The target is an MPN domain-containing protein from Thermoprotei.

Target sequence: MELGVSVQPYEKIYLLRIPRHVLEEMLKHARREYPIEACGVLLGSVKGGVGTALKAVPLKNLLASSRAFWFDVREWMRVIINSRKEGLEYIGLYHTHARDEPLPSLSDRHRMLEAPGEVWLILAVRPGQEPRMAAYRIDDYGSSIMRVPVEVFDYSKR

Starting minibinder sequence: GVKRSKEQEKKFAELIEKFSKQNDKILEEFRKSGDPEDPIVMKKFFKLFRKQKYELSIVMNSNV

A model of the two together, with the target as the first chain:
């Protein structure tokens, strides 16, 4: 059961749900860093194939690039370790594009293939335009990238 | 709340030191390449990160 010995969701995620306030936190992060790619960790719960991203934790993009990101593994470690104290599961990563498409680049695709158990959320955020987003994961066979539907919700609407 | 033992905290500190050294080496490769999207260096980063996640999970699941 090698799948249970790494930092990743124990269940495959086929739907990503994001509370609106969590989305707004990521959008604020993206706007602060624009045109540099922002990145961070998604934490929450995974039940019955549904991942709910209850918290987004920003990480610093060490590459300081508008085309790529990478973060300090020590920051990532502290986030993951602290998530256990909060009873939150690791869902995956988010990052932002300064261009208007939330499509994975070639390097994004290479990164995803090395993290087959995670969800990847891409936010396309440009000043003066409506943000766009898409989520991805590696398929059940471990060989290709598939879309994960994203649903944004408000707590007050149930 | 999960409470960590002193031995677990010592292992976390050892991992932080080890991972920092490993990541510094790959960050230098990005600097030398001059391309923040170099797919060869990026693949090395994510392969290393995959191994680091495995090592971290072992310590996180330790009770001692």
């Amino acid at each position: 059961m090698e799948l249970g010995v790494s930092v990743q969701p124990y269940e495959k995620i086929y739907l990503l749900r994001i509370p609106r306030h969590v989305l707004e936190e990521m959008l604020k992060h993206a706007r602060r860093e624009y045109p540099i790619e922002a990145c961070g960790v998604l934490l929450g719960s995974v039940k019955g194939g549904v991942g709910t991203a209850l918290k987004a934790v920003p990480l610093k993009n060490l590459l300081a690039s508008s085309r790529a990101f990478w973060f300090d593994v020590r920051e990532w470690m502290r986030v993951i370790i602290n998530s256990r104290k909060e009873g939150l599961e690791y869902i995956g990563l988010y990052h932002t594009h300064a261009r208007d498409e939330p499509l994975p680049s070639l390097s994004d695709r290479h990164r995803m293939l090395e993290a087959p158990g995670e969800v990847w959320l891409i936010l396309a955020v440009r000043p003066g335009q409506e943000p766009r987003m898409a989520a991805y994961r590696i398929d059940d066979y471990g060989s290709s990238i598939m879309r994960v539907p994203v649903e944004v919700f408000d707590y007050s609407k149930r | 709340g999960v409470k960590r033992s002193k031995e677990q905290e010592k292992k976390f500190a050892e991992l932080i030191e080890k991972f920092s050294k490993q990541n510094d080496k790959i960050l230098e490769e990005f600097r030398k390449s001059g391309d923040p999207e170099d797919p060869i260096v990026m693949k090395k980063f994510f392969k290393l990160f995959r191994k680091q996640k495995y090592e971290l999970s072992i310590v996180m699941n330790s009770n001692v």

All structures and binding changes described here are computed predictions, not measurements.

## Candidate 1: Met60Glu

Met60, in the binder's second helix, rests against target Ile80 and Arg84. Predicted affinity after Met60Glu stands far below that of the starting design, which remains the incumbent. The variant has no reliable binding pose. A likely cause is the cost of placing a charge against nonpolar Ile80, even with an arginine nearby.

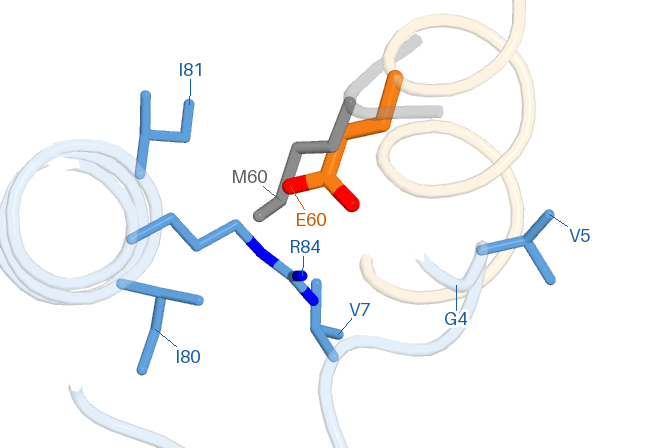
Met60Glu beside target Ile80 and Arg84, with the old side chain gray, the new one orange and target residues blue. Each close-up shows one of several predicted models, with close polar atoms joined by dashes; only those that persist from model to model count as bonds in the text.

## Candidate 2: Arg4Pro and Lys53His

Binder Arg4 touches target Ile81, close to the like-charged Lys85. Binder Lys53 lies against target Val7 and Trp76 and forms a salt bridge with Glu118. With both edits introduced, computed affinity falls, and the incumbent stays.

Pro4 contacts target Lys85. His53 keeps the packing and adds target Tyr90, but offers Glu118 only a hydrogen bond. Losing the charge pair may be responsible, though the proline could contribute.

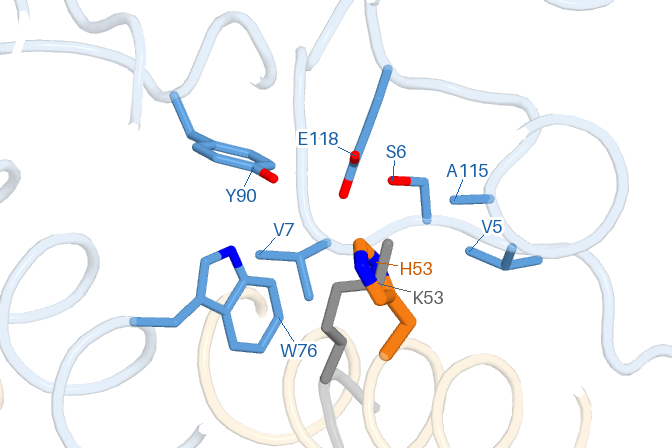
Lys53His among target Val7, Trp76, Tyr90 and Glu118.

## Candidate 3: Lys47Ala and Lys53Leu

Binder Lys47 leans on target Glu114, while Lys53 pairs with target Glu118. If both edits are made, the target is expected to find the binder a far looser partner, so neither is kept. The complex cannot be placed with confidence. Removing two positive charges facing acidic residues is a plausible cause.

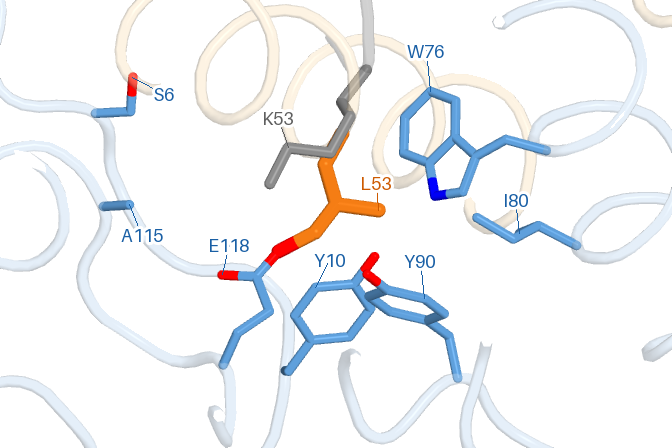
Lys53Leu near target Trp76, Tyr90 and Glu118.

## Candidate 4: Ile16Tyr

Ile16, in the binder's first helix, contacts target Arg74 and Met77. The Ile16Tyr mutant is predicted to bind about as well as the incumbent, which stays. The tyrosine meets target Arg78 instead, and binder Phe12 picks up target Met77, suggesting a roughly even exchange.

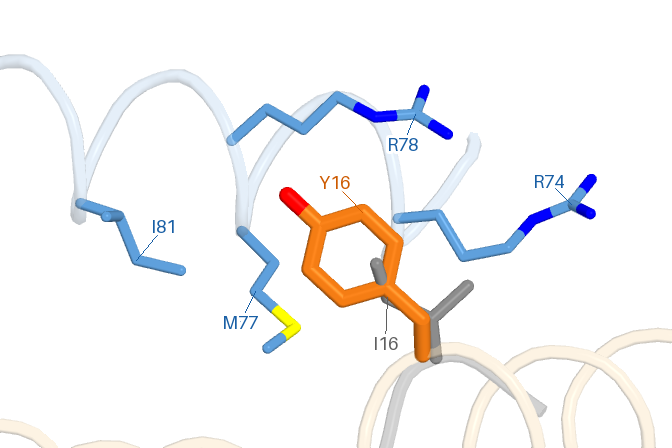
Ile16Tyr with target Arg74, Met77 and Arg78.

## Candidate 5: Phe12Lys and Lys53Ala

Binder Phe12 covers target Ile81, and Lys53 spans target Val7, Trp76 and Glu118. The computed binding verdict is much worse, and the pair is dropped. No dependable pose emerges. Either edit could be at fault, since one puts charge on a hydrophobic contact and the other removes a salt-bridging side chain.

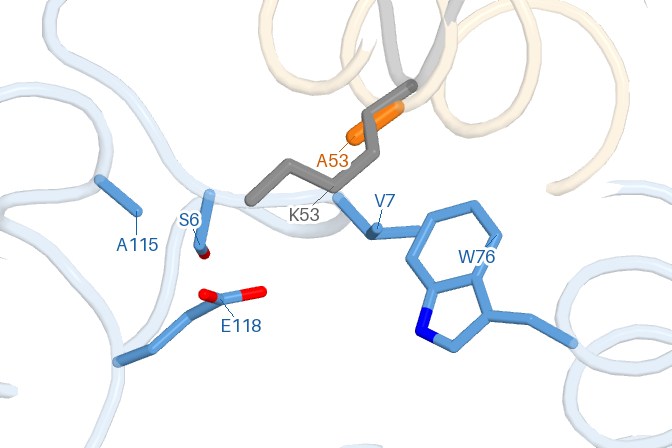
Lys53Ala facing target Val7, Trp76 and Glu118.

## Candidate 6: Phe30Leu and Phe46Gly

Phe30, in the binder's first helix, touches target Leu63. Phe46, in the second, lies against target Arg111, Glu114 and Trp120. The pair appears strongly beneficial to predicted binding, and this candidate becomes the incumbent.

Leu30 retains target Leu63, Gly46 only grazes target Arg111 and Glu114, and binder Lys47 gains a salt bridge to that glutamate. The ring at position 46 may have crowded a charged surface, although its removal cannot be credited separately from Phe30Leu.

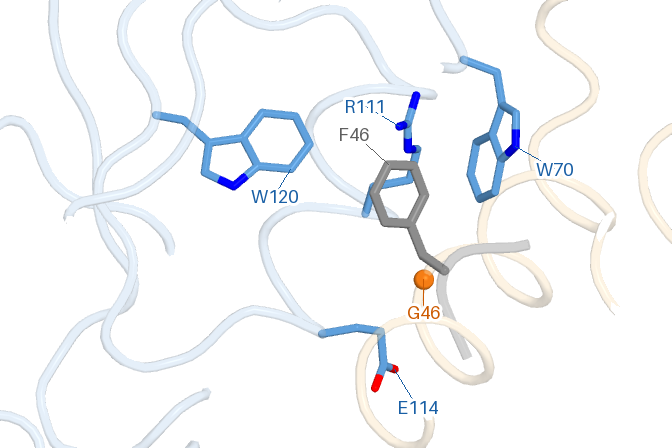
Phe46Gly beside target Arg111, Glu114 and Trp120.

## Candidate 7: Gln52Ile

Gln52, in the binder's second helix, just brushes target Val73. Modelled affinity after Gln52Ile stands above that of the incumbent, and the edit is carried forward.

Ile52 settles against target Val73, Trp76 and Met77. A branched hydrocarbon probably suits this nonpolar patch better than a polar amide does. The gain comes even though binder Lys47 and Arg50 lose their salt bridges to target Glu114.

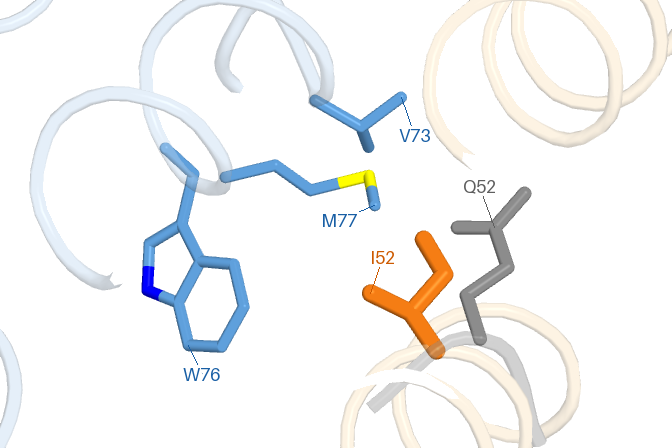
Gln52Ile against target Val73, Trp76 and Met77.

## Candidate 8: Arg50Leu

Binder Arg50, in the second helix, now rests on target Ala115. With Arg50Leu introduced, predicted affinity holds steady, and the incumbent stays. Leucine makes the same contact, so the positive charge seems to add little here.

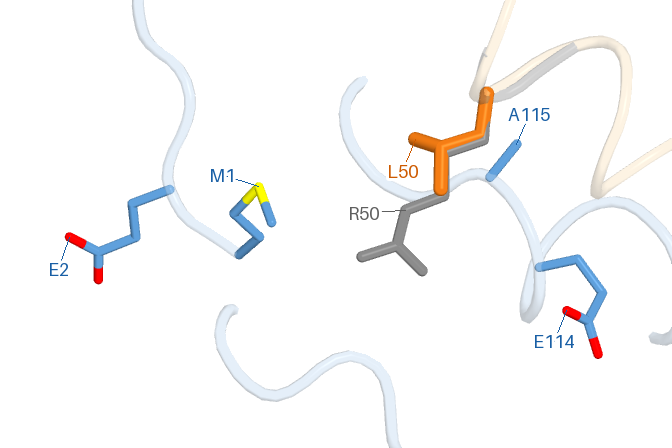
Arg50Leu near target Glu114 and Ala115.

## Candidate 9: Gly1Glu

The binder's N-terminal Gly1 scarcely reaches target Lys85. If Gly1Glu is made, the target is predicted to find an essentially unchanged partner, and the edit is left out. Glu1 makes no lasting contact, perhaps because the chain end is too mobile to hold a salt bridge.

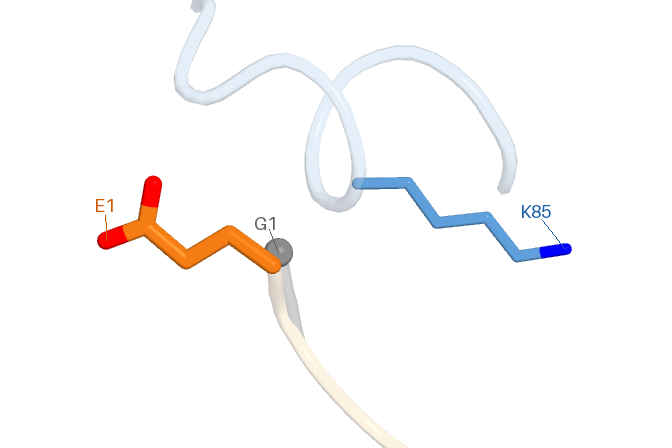
Gly1Glu with target Lys85.

## Candidate 10: Phe49Tyr

Phe49, in the binder's second helix, sits among target Trp70, Phe71, Trp76, Leu93 and Ala115. The Phe49Tyr mutant is expected to bind much as the incumbent does and is not adopted. The ring keeps those neighbors and adds hydrogen bonds to target Tyr90 and Glu118. These may only repay the cost of taking a hydroxyl out of water.

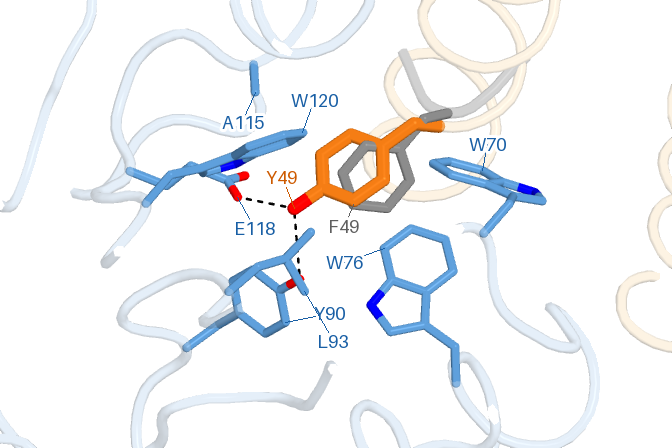
Phe49Tyr among target Trp70, Trp76, Tyr90 and Glu118.

## Candidate 11: Leu56Phe

Further along that helix, binder Leu56 fits between target Val7, Trp76, Met77, Ile80 and Ile81. The predicted verdict on Leu56Phe is weaker binding, so leucine stays. Phe56 loses target Val7 and Trp76 while keeping the rest. Both side chains are hydrophobic, which points to a poorer fit for the larger, flat ring.

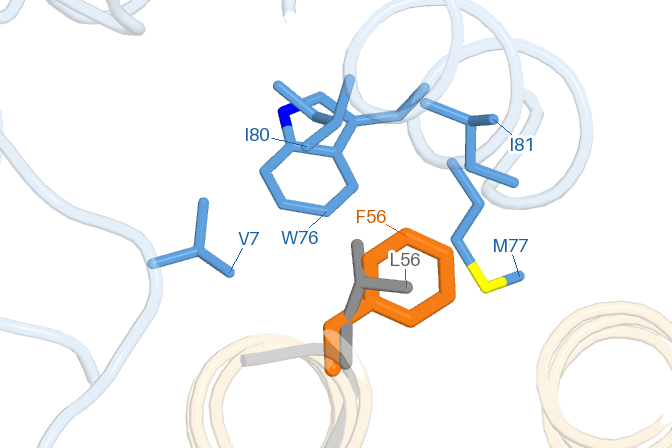
Leu56Phe with target Val7, Trp76, Met77, Ile80 and Ile81.

## Candidate 12: Phe45Tyr and Arg50Met

Binder Phe45 contacts target Trp70 and Arg111, and Arg50 touches target Ala115. Together the edits appear detrimental to modelled binding and are dropped.

Both residues keep their partners, and Tyr45 adds a hydrogen bond to the backbone of target Phe71. However, binder Phe49, Lys53 and Leu56 lose contact with target Trp70, Val7 and Trp76, respectively. Since position 50 tolerates leucine, the new hydroxyl is the likelier disturbance, though it is not tested alone.

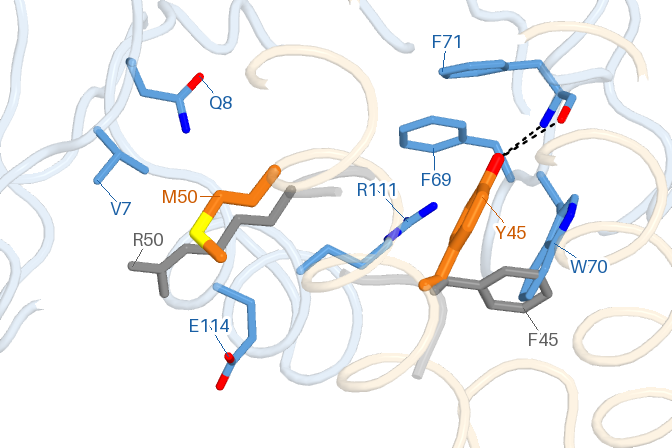
Phe45Tyr and Arg50Met with target Trp70, Phe71, Arg111 and Glu114.

## Candidate 13: Ile16Tyr and Asn23Ser

In the binder's first helix, Ile16 touches target Arg74 and Met77, while Asn23 contacts target Val73 and hydrogen-bonds to Trp70. Computed affinity after both edits stands level with that of the incumbent, which stays. Ser23 preserves the asparagine's interactions. Tyr16 extends to target Arg78 and Ile81, but binder Arg4 loses its hydrogen bond to the latter's backbone, possibly offsetting the added packing.

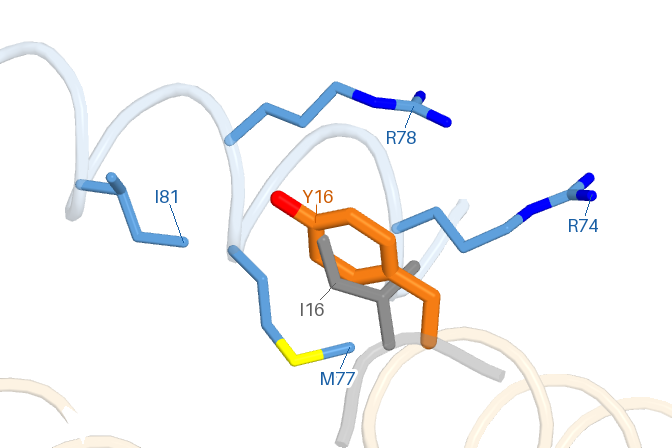
Ile16Tyr alongside target Arg74, Met77, Arg78 and Ile81.

## Candidate 14: Gly1Ser and Phe49Tyr

Binder Gly1 skims target Lys85, and Phe49 occupies the target's aromatic pocket around Trp70 and Trp76. With both edits introduced, predicted affinity holds steady, and neither is kept. Ser1 remains peripheral, while Tyr49 again hydrogen-bonds to target Tyr90 and Glu118. As before, the hydroxyl seems to bring no net benefit.

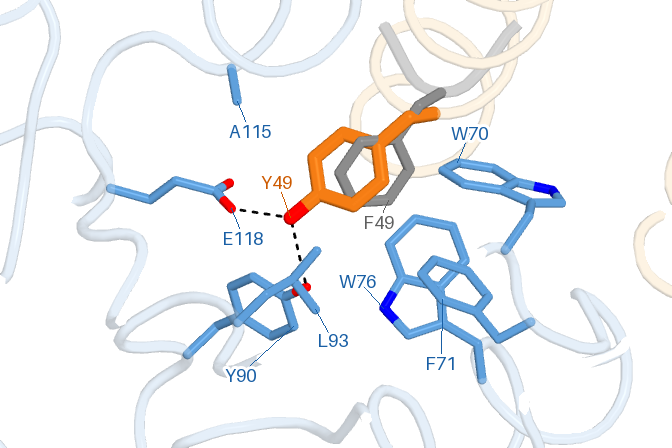
Phe49Tyr with target Phe71, Trp76, Tyr90 and Glu118.

## Candidate 15: Ile16Gln

Binder Ile16 lies against target Arg74 and Met77. If Ile16Gln is made, the target is expected to find about as tight a partner as before, so the incumbent stays. Glutamine keeps both contacts and hydrogen-bonds to the backbone of target Arg74. This partly polar site apparently accepts quite different side chains.

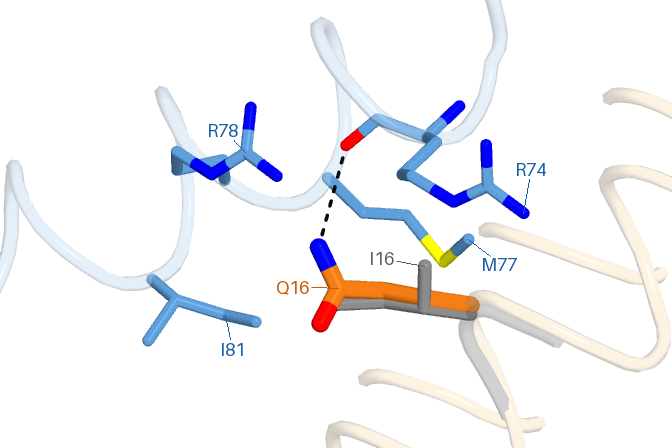
Ile16Gln beside target Arg74 and Met77.

## Candidate 16: Phe45Met and Ser57Tyr

Binder Phe45 meets target Trp70 and Arg111. Binder Ser57 touches target Val7 and hydrogen-bonds to the backbone of Val5. The double mutant is predicted to bind much like the incumbent and does not replace it.

Met45 keeps the ring's partners, suggesting that aromaticity is optional there. Tyr57 shifts to target Pro9, and binder Asn61 gains a hydrogen bond to target Arg84, which may compensate for the serine's lost contacts.

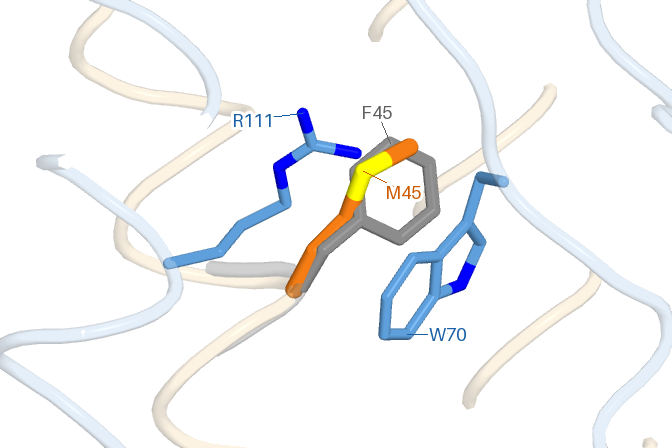
Phe45Met with target Trp70 and Arg111.

## Candidate 17: Arg4Tyr and Ser20Gly

Arg4, in the binder's N-terminal loop, contacts target Ile81 and the like-charged Lys85, and hydrogen-bonds to the Ile81 backbone. Ser20, in the first helix, touches and hydrogen-bonds to target Arg74. The computed verdict is improved binding, and this candidate becomes the incumbent.

Tyr4 keeps the arginine's packing and hydrogen bond and adds target Arg84, while Gly20 bonds to target Arg74 through its own backbone. Binder Glu9 gains a salt bridge to target Lys85, and binder Val2 pairs backbone to backbone with target Arg84. Relief of charge repulsion may let the loop settle, but the edits' contributions cannot be separated.

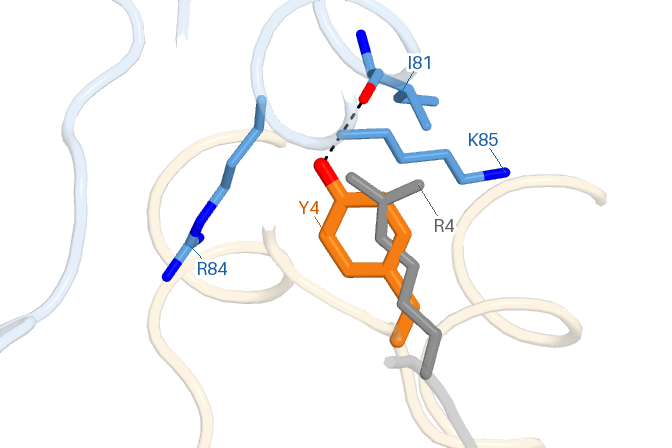
Arg4Tyr against target Ile81, Arg84 and Lys85.

## Candidate 18: Arg50Lys and Met60Leu

Binder Arg50 touches target Ala115, and Met60 spans target Ile80 and Arg84. The edits appear inconsequential for predicted binding and are not retained. Lys50 keeps its contact, while Leu60 holds only target Arg84. Set beside Met60Glu, this suggests that nonpolar character matters more at position 60 than exact shape.

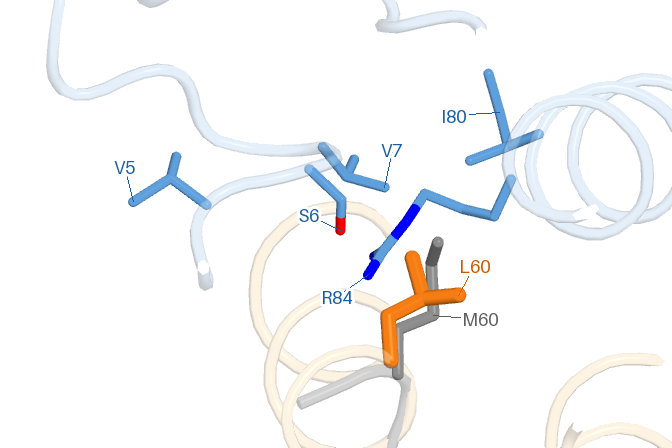
Met60Leu near target Ile80 and Arg84.

## Candidate 19: Arg50Glu

This edit reverses the charge of binder Arg50, next to target Ala115. Predicted affinity after Arg50Glu stands level with that of the incumbent, which stays. Glu50 still contacts the alanine, consistent with a position largely indifferent to charge.

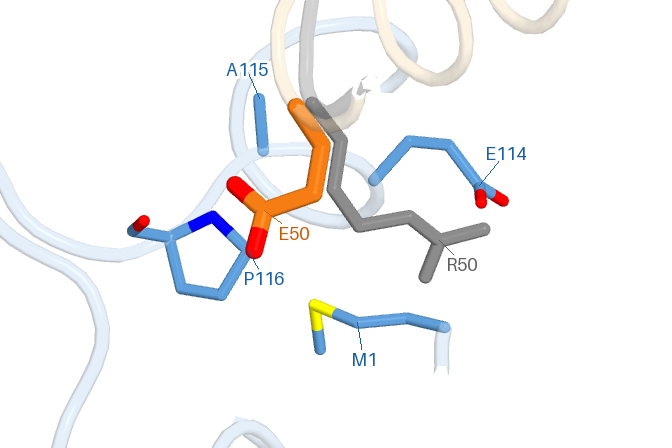
Arg50Glu beside target Glu114, Ala115 and Pro116.

## Final design

Candidate 17 is the best overall. It carries Arg4Tyr, Ser20Gly, Phe30Leu, Phe46Gly and Gln52Ile, and is predicted to bind far better than the start, through a confidently modelled interface.

Final sequence: GVKYSKEQEKKFAELIEKFGKQNDKILEELRKSGDPEDPIVMKKFGKLFRKIKYELSIVMNSNV

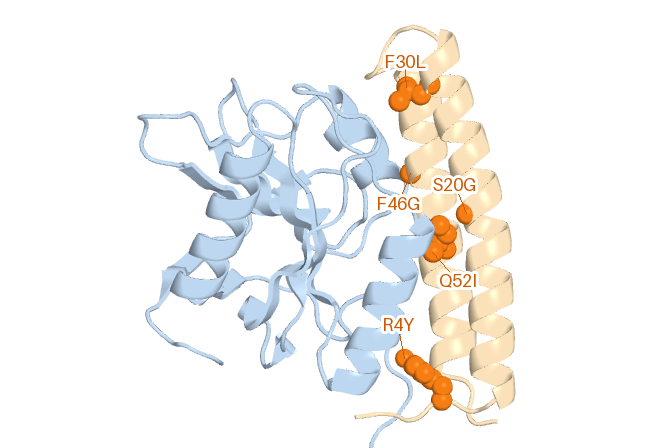
The final complex, with the target pale blue, the binder pale orange and side chains that differ from the start as orange spheres.

## What the target wants

The predictions favor a closely fitted hydrophobic face on the binder's second helix. Phe49, Ile52 and Leu56 surround target Trp76, while Met60 reaches target Ile80 and Arg84. Isoleucine at 52 is the only gain traced to a single edit. Position 49 also accepts tyrosine, and position 60 accepts leucine.

Beside this face, they favor Lys53 paired with target Glu118. Every candidate replacing it fares worse, although each carries a second edit. As pairs, they also favor Leu30 with Gly46, which removes bulk near target Arg111 and Glu114, and Tyr4 with Gly20, which removes a positive charge near target Lys85. Binder positions 1, 16 and 50 tolerate varied chemistry.

The predictions argue against glutamate at binder position 60, phenylalanine at 56, loss of lysine at 53 and, less certainly, tyrosine at 45. Extra hydrogen bonds alone bring no dependable gain in predicted binding, so the fit of the hydrophobic face comes first.